# Mutational analysis of a minibinder against an Acinetobacter nucleotidyltransferase family protein

Target sequence: MHQPQKINENLERIIRSHTELLEILEYLSEIQPQAYVCAGIIRNLVWSYLHGQNYVLKRTEVDVIFYDADDLNQVHAQYLSQQLSQRFPKIEWDVTNQAFVHQWYRLESGECIEPLHSIVEALSLWPETATAIAVHLLKNGHLDVIAPFGLTDLFGLKLRWNNALVSHEIFMQRVNSKKFLERWSNLKLIVDE

Starting minibinder sequence: SKEEQIEEIKKERKVAEDKAFKEFKEAMAENGLDPESLELALMLDGDPHSEDLRILRKLKKIQKAKIIKIWQIANKKIEAVQ

A model of the two together, with the target as the first chain:
Amino acid sequence: MHQPQKINENLERIIRSHTELLEILEYLSEIQPQAYVCAGIIRNLVWSYLHGQNYVLKRTEVDVIFYDADDLNQVHAQYLSQQLSQRFPKIEWDVTNQAFVHQWYRLESGECIEPLHSIVEALSLWPETATAIAVHLLKNGHLDVIAPFGLTDLFGLKLRWNNALVSHEIFMQRVNSKKFLERWSNLKLIVDE
Amino acid sequence: SKEEQIEEIKKERKVAEDKAFKEFKEAMAENGLDPESLELALMLDGDPHSEDLRILRKLKKIQKAKIIKIWQIANKKIEAVQ
């Protein structure tokens, strides 16, 4: 939750150097200021940057999240998805109201999760600590960053399992199928957790 | 009673939810995807253009939309009882 000022400034600089993501964040801040861009796009951008690679958003899914327990029929998520698709039609959008994830998400056991109560709680369940990051652009030009595990693993190139929701087997299936260690050779898989 | 009607609506919703999840797993299997593992592995990732992951993403969006509609129908029925 608490982020050292220097690490947040590094994230801001990396994001601002990526014209496509900056345009997304600027538009999102105009149409839905409570929504955050999150997860794989942030992790992939930072790890690509740290490896001297260009990260291009071609047919990439961009995850956008917010929390609104009063939108029982999820009209806001549907409308936000439509707005984003109209403005950025070449991007595949995944807009999720975290208040209702329990309705459609199932564990490998087949059981549903309990209802979530905040974006922070939702992020705390995500499979890798480095993926558990959400950002939105403030009017003053700085980022609001939500990262329950901080940014140290992200910038430290640490691939660390979060055991809150998925088994270690599922975590390793992600690591292998996504070829994280081949894509980013300086990553360190953390085995002590 | 109102309570009995609401409980019957919730049972109907649950049946429809289970059917939607079964259809999702069947669609994964028809596309050669492991229905028990790959769904969780894909979640929260913006990776590009693997054909398997693109198919899974499409199937996930279909299943999620079905669940949302099932809840909308149930919510409307519950409102009508109250």
């Amino acid at each position: 939750m608490h982020q050292p000022q220097k690490i947040n400034e590094n994230l801001e600089r990396i994001i601002r150097s990526h014209t496509e993501l900056l345009e997304i964040l600027e538009y999102l801040s105009e149409i839905q200021p409570q929504a955050y861009v999150c997860a794989g796009i942030i992790r992939n951008l930072v790890w690509s940057y740290l490896h001297g690679q260009n990260y291009v958003l071609k047919r990439t899914e961009v995850d956008v999240i917010f929390y609104d327990a009063d939108d029982l029929n999820q009209v806001h998520a549907q409308y936000l998805s439509q707005q984003l698709s109209q403005r950025f039609p070449k991007i595949e959008w995944d807009v999720t109201n975290q208040a209702f994830v329990h309705q459609w998400y199932r564990l490998e056991s087949g059981e549903c999760i309990e209802p979530l109560h905040s974006i922070v709680e939702a992020l705390s369940l995500w499979p890798e600590t480095a993926t558990a990051i959400a950002v939105h652009l403030l009017k003053n030009g700085h980022l609001d960053v939500i990262a329950p595990f901080g940014l140290t693993d992200l910038f430290g190139l640490k691939l660390r399992w979060n055991n809150a929701l998925v088994s270690h087997e599922i975590f390793m299936q992600r690591v292998n199928s996504k070829k994280f260690l081949e894509r980013w050779s300086n990553l360190k898989l953390i085995v002590d957790e | 009673s109102k309570e009995e009607q609401i409980e019957e609506i919730k049972k109907e919703r649950k049946v429809a939810e289970d059917k939607a999840f079964k259809e999702f797993k069947e669609a994964m299997a028809e596309n050669g995807l492991d229905p028990e593992s790959l769904e969780l592995a894909l979640m929260l990732d913006g990776d590009p253009h693997s054909e398997d992951l693109r198919i899974l993403r499409k199937l996930k969006k279909i299943q999620k939309a079905k669940i949302i509609k099932i809840w909308q129908i149930a919510n409307k029925k519950i409102e009508a009882v109250q």

The 82-residue binder met the target mainly through helices 2 and 3 and the loop between them. That loop faced the target's basic Arg43, Lys178 and Arg183, helix 2 lay beside target Tyr105, Glu108 and Arg174, and helix 3 ran past target Asp94, Trp104 and Asn73. All structures and effects on binding were computed rather than measured. Each mutant was compared with the template, the best design up to that point, and all mutations were in the binder.

1. Ile68 to Glu with Asn75 to Trp was predicted to diminish binding greatly. In helix 3, Glu68 still rested against target Gln74, but Trp75 lost the hydrogen bond to target Asn73 and found no stable partner. Either that loss or the new charge may have been responsible. The template was kept.

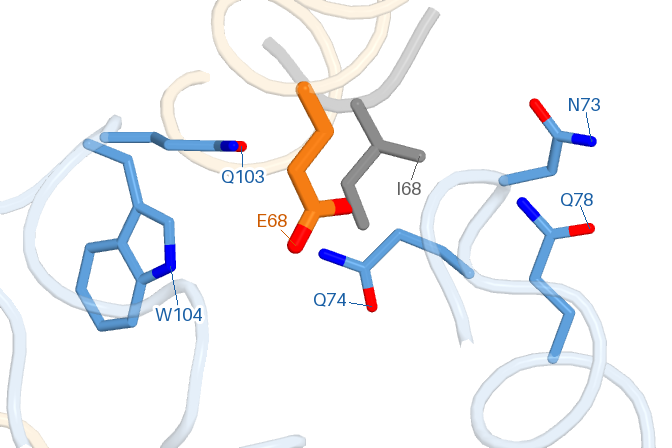
Ile68 to Glu, with the old side chain gray, the new one orange, and target residues including Asn73 and Gln74 blue. Each close-up shows one of several predicted models, with close polar atoms joined by dashes; only those that persist from model to model count as bonds in the text.

2. With Glu39 to Gln and Pro48 to Asn, predicted affinity was higher. Neither original residue had engaged the target consistently. Gln39, in helix 2, hydrogen-bonded to target Tyr105 and lay against Leu107 and Glu108, while Asn48, in the following loop, bonded to the backbone of target Arg59. Removing a charge near an acidic residue or freeing the loop from proline could have helped. Both mutations entered the template.

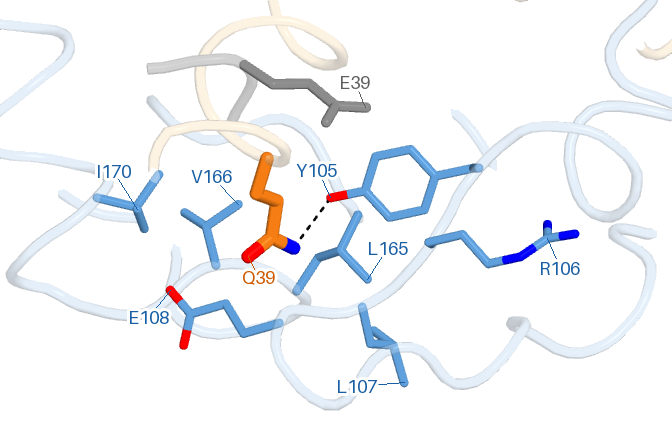
Glu39 to Gln beside target Tyr105, Leu107 and Glu108, with the old binder overlaid on the new pose.

3. Gln63 to Tyr was predicted to boost binding and was carried forward. The helix 3 glutamine had made no lasting contact, whereas tyrosine leaned on target Trp104 and hydrogen-bonded to its backbone. A ring tipped with a hydroxyl appeared to suit a surface offering both an aromatic side chain and an accessible backbone.

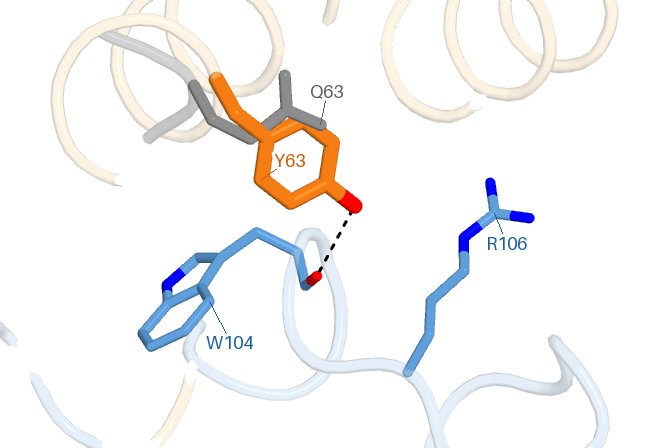
Gln63 to Tyr with target Trp104 and Arg106.

4. Glu36 to Tyr, Leu40 to Phe and Trp71 to His together gave stronger predicted binding. Tyr36, in the loop before helix 2, traded a likely repulsion from target Glu169 for packing against Gln173. Leu40 had touched target Arg174, and the broader Phe40 also covered Gln173 and Ser177. His71 kept the helix 3 contact with target Gln103 and added a hydrogen bond. Binder Ser37 also gained hydrogen bonds to target Glu108 and Gln173. No mutation could be credited alone, and all three joined the template.

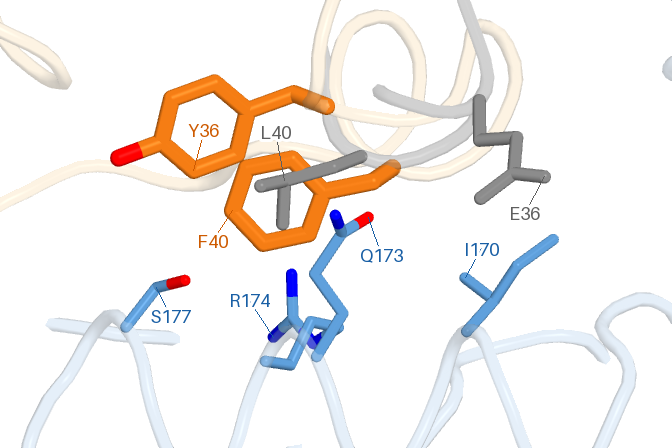
Leu40 to Phe and Glu36 to Tyr with target Ile170, Gln173, Arg174 and Ser177.

5. Pro35 to Ala left predicted affinity about the same and was not adopted. This loop position hydrogen-bonded to target Gln173 through its backbone in both designs, so the proline ring seemed dispensable.

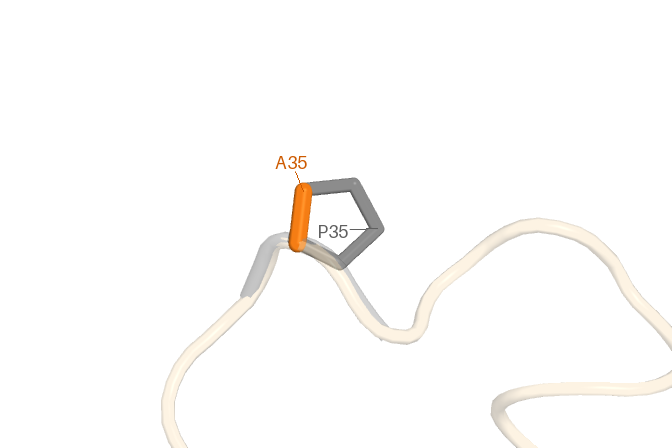
Pro35 to Ala, with no target residue near enough to be drawn.

6. For Ser37 to Glu, Asp45 to Ser and His49 to Phe, predicted binding was weaker, and the template stood. Glu37 still reached target Gln173 but lost serine's hydrogen bond to target Glu108, as did the backbones of binder Leu38 and Gln39. Ser45 gave up salt bridges to target Arg43, Arg174 and Lys178, while position 49 remained peripheral. The costs of these loop mutations could not be separated here.

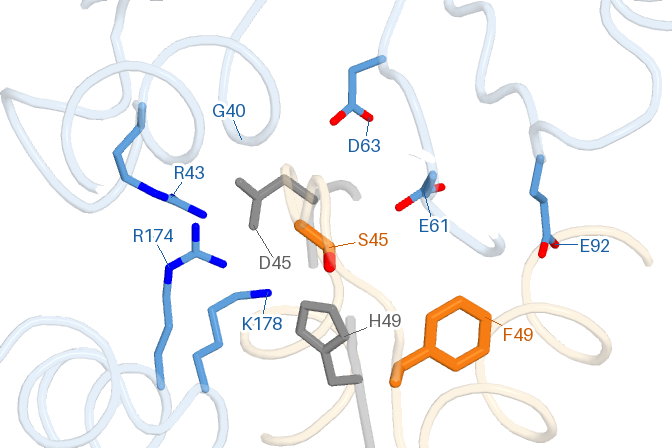
Asp45 to Ser and His49 to Phe with target residues including Arg43, Arg174 and Lys178.

7. Ile68 to Val had little effect on predicted binding and was not retained. The shorter branched side chain still packed against target Gln74, suggesting that isoleucine's extra carbon added little.

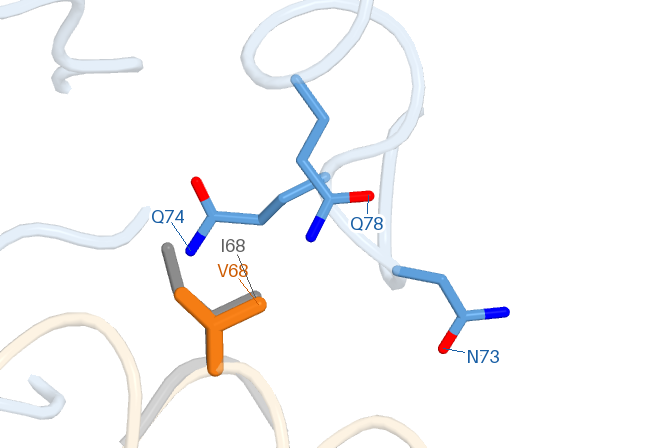
Ile68 to Val near target Asn73, Gln74 and Gln78.

8. After Gln39 to Glu and Asn48 to Val, predicted affinity was essentially unchanged, and neither was kept. Glu39 preserved the hydrogen bond to target Tyr105 despite the nearby charge of Glu108. Val48 lost the bond that asparagine now made to target Lys178. The gain in mutant 2 may therefore have owed something to removing proline, although the template had since changed.

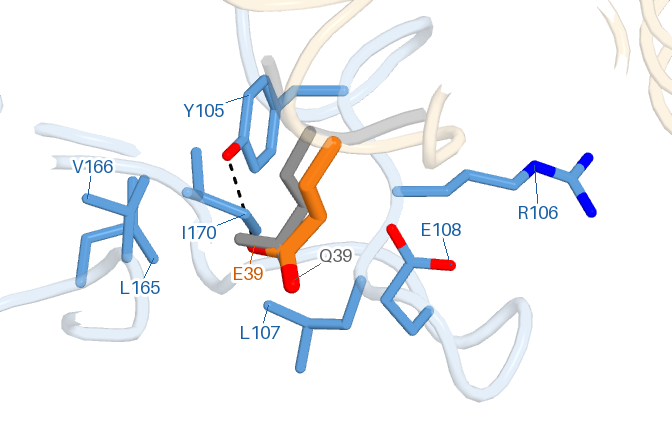
Gln39 to Glu among target residues including Tyr105, Glu108 and Ile170.

9. Lys61 to Arg with Asn75 to Phe roughly matched the template in predicted binding and did not replace it. Position 61 exchanged a hydrogen bond to the backbone of target Trp93 for a salt bridge with Glu92. Phe75 lay against target Leu72 and Asn73 instead of hydrogen-bonding to them. Unlike tryptophan in mutant 1, it stayed in contact, which may explain the tolerance.

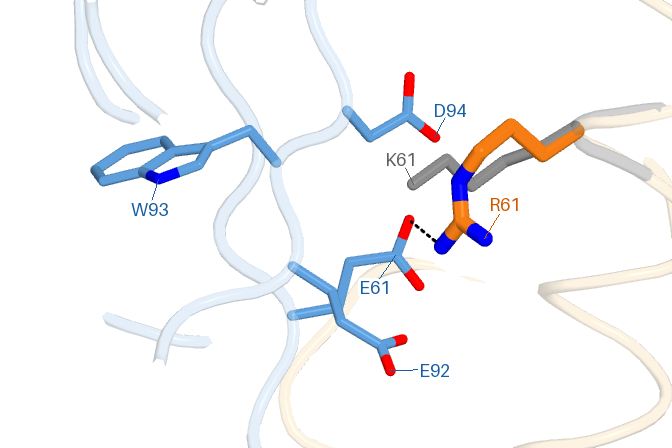
Lys61 to Arg beside target Glu92, Trp93 and Asp94.

10. Ser37 to Lys with Ile67 to Leu gave much lower predicted affinity and was discarded. Leu67 retained the helix 3 packing against target Gln103 and Trp104. Lys37, however, only grazed target Gln173, and the hydrogen bonds from binder residues 37 to 39 to target Glu108 disappeared. The contacts pointed to position 37, though a cost from leucine's different shape was not excluded.

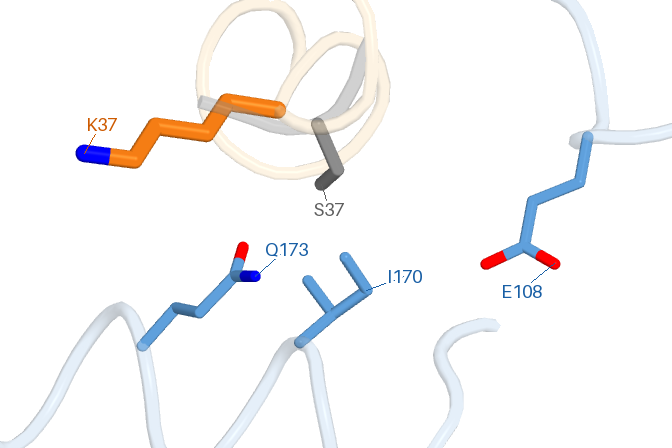
Ser37 to Lys with target Glu108, Ile170 and Gln173.

11. Leu42 to Arg, Leu44 to Phe and Lys60 to Arg made predicted binding far weaker. Leu42, in helix 2, had nestled against target Trp104, Tyr105 and Arg106, where a charged replacement probably fitted poorly. Arg42 and Phe44 made only glancing contacts, and Arg60 swapped packing against target Trp104 for salt bridges with Glu61 and Asp94. The binder shifted, and its Ser37 and Leu38 lost their bonds to target Glu108. The template was retained.

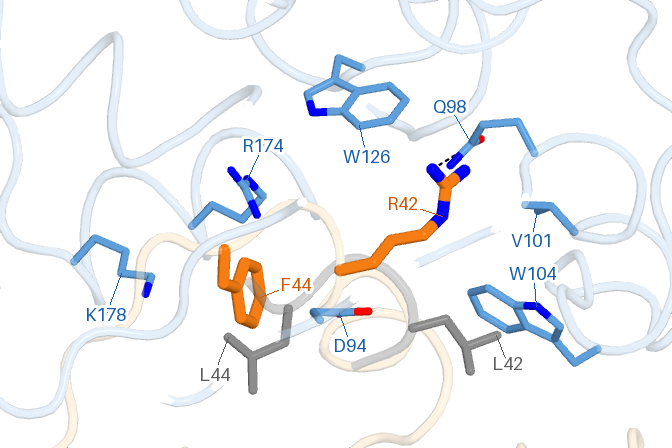
Leu42 to Arg and Leu44 to Phe near target Trp104, Trp126 and Lys178, with the old binder overlaid on the new pose.

12. With Asp47 to Tyr and Arg57 to Asn, predicted affinity stayed level, and neither was adopted. Tyr47 lost the loop's hydrogen bonds to target Asn44, Tyr55, Thr60 and Glu61. In helix 3, Asn57 replaced salt bridges to target Asp63 and Asp94 with a hydrogen bond to Glu61. The contacts did not explain why these losses were tolerated.

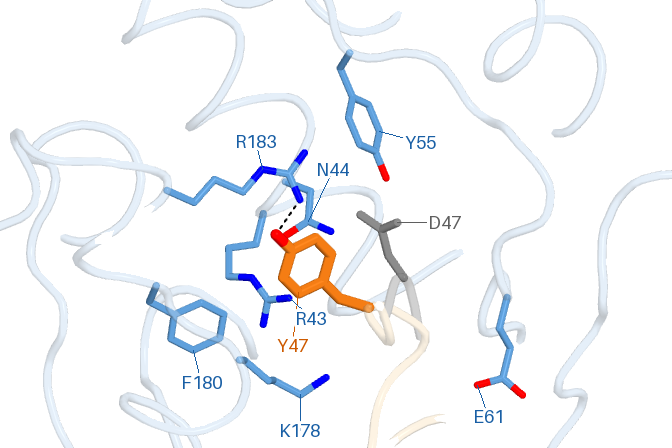
Asp47 to Tyr with target residues including Asn44, Tyr55 and Arg183.

13. Asp45 to Met was predicted to leave binding much as it was, and the template stayed. Methionine kept the contact with target Trp126 but lost the salt bridges, and some contacts of binder Ser37 lapsed. New hydrogen bonds from binder Glu17 and Gln39 to target Arg106 may have compensated. The charge at position 45 thus seemed nonessential, casting more suspicion on Glu37 in mutant 6.

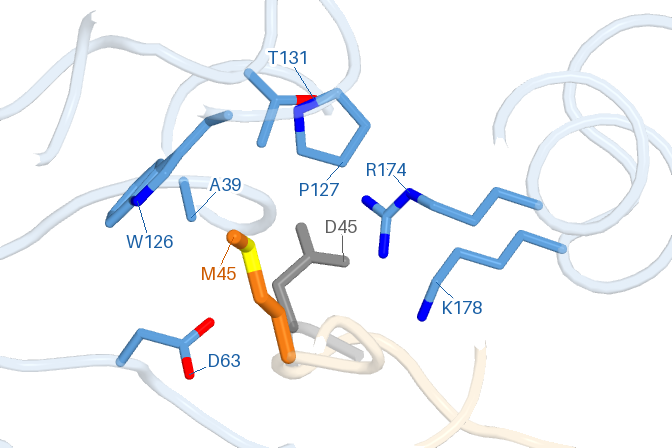
Asp45 to Met near target Trp126, Arg174 and Lys178.

14. Ser37 to Tyr with Tyr63 to Phe was predicted to diminish binding and was set aside. Phe63 still lay against target Trp104 but lacked the hydroxyl to bond with its backbone. Tyr37 merely brushed the target, and binder residues 37 to 39 again lost their bonds to target Glu108. Either mutation could have contributed.

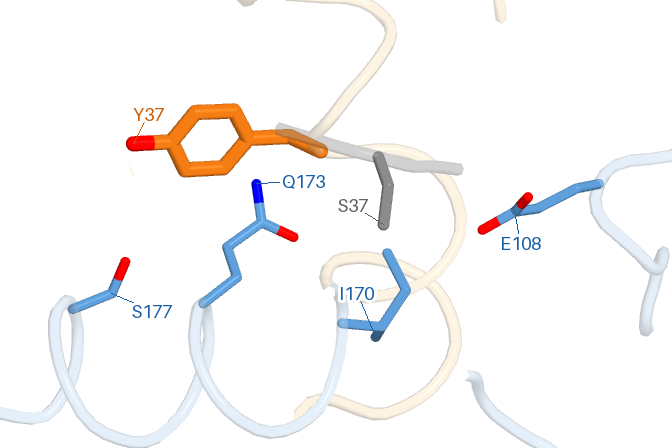
Ser37 to Tyr with target Glu108, Ile170, Gln173 and Ser177.

15. For Tyr36 to Ile with Leu44 to Glu, predicted affinity was lower, and neither was kept. Glu44 formed a salt bridge with target Lys178, which leucine had scarcely reached. However, Ile36 lost the packing against target Gln173, and binder Ser37 lost contacts with target Glu108 and Ile170. Loosening this loop may have outweighed the new charge pair.

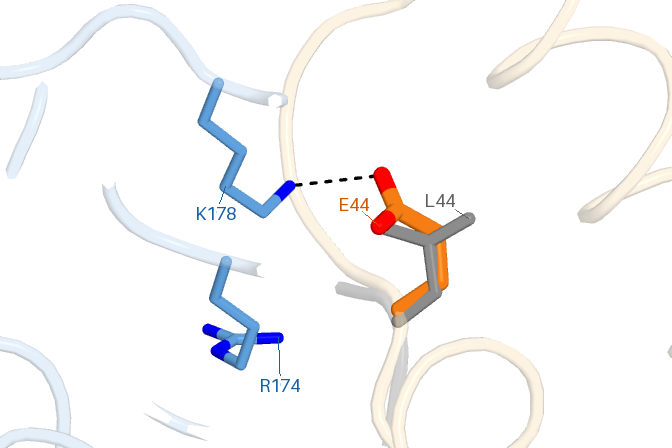
Leu44 to Glu beside target Arg174 and Lys178.

Mutant 4 was the best design overall, with far stronger predicted binding than the starting design and a confidently modelled interface. It carried Glu36 to Tyr, Glu39 to Gln, Leu40 to Phe, Pro48 to Asn, Gln63 to Tyr and Trp71 to His.

Final sequence: SKEEQIEEIKKERKVAEDKAFKEFKEAMAENGLDPYSLQFALMLDGDNHSEDLRILRKLKKIYKAKIIKIHQIANKKIEAVQ

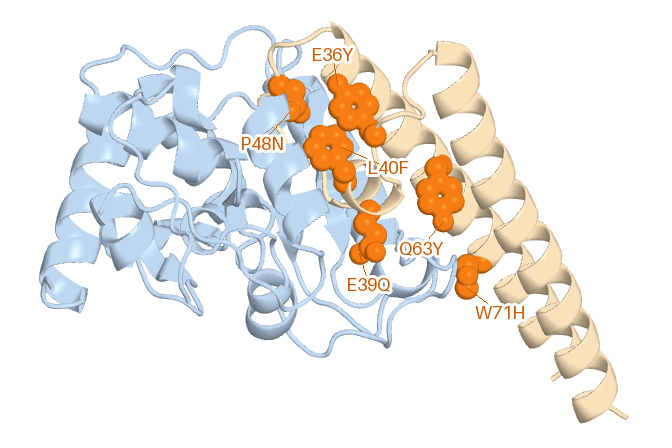
The final complex, with the target pale blue, the binder pale orange and side chains differing from the start as orange spheres.

The predictions favored a close fit of binder residues 36 to 42 against target residues 104 to 108 and the target helix bearing Gln173. This meant aromatic residues at binder positions 36 and 40, a small hydrogen-bonding serine at 37, glutamine or glutamate at 39, and a nonpolar leucine at 42, all inferred from combined mutations. In helix 3, tyrosine at 63, facing target Trp104, was the only gain isolated by a single mutation. Histidine at 71 accompanied a gain, position 68 accepted isoleucine or valine, and position 75 accepted asparagine or phenylalanine.

Binder positions 45, 47 and 57 tolerated substitution despite their many polar contacts, and new salt bridges did not ensure higher predicted affinity. The predictions disfavored combinations containing a large or charged residue at 37, arginine at 42, Ile36 with Glu44, or Glu68 with Trp75. The most frequent feature of weaker predicted binding was the loss of hydrogen bonds to target Glu108.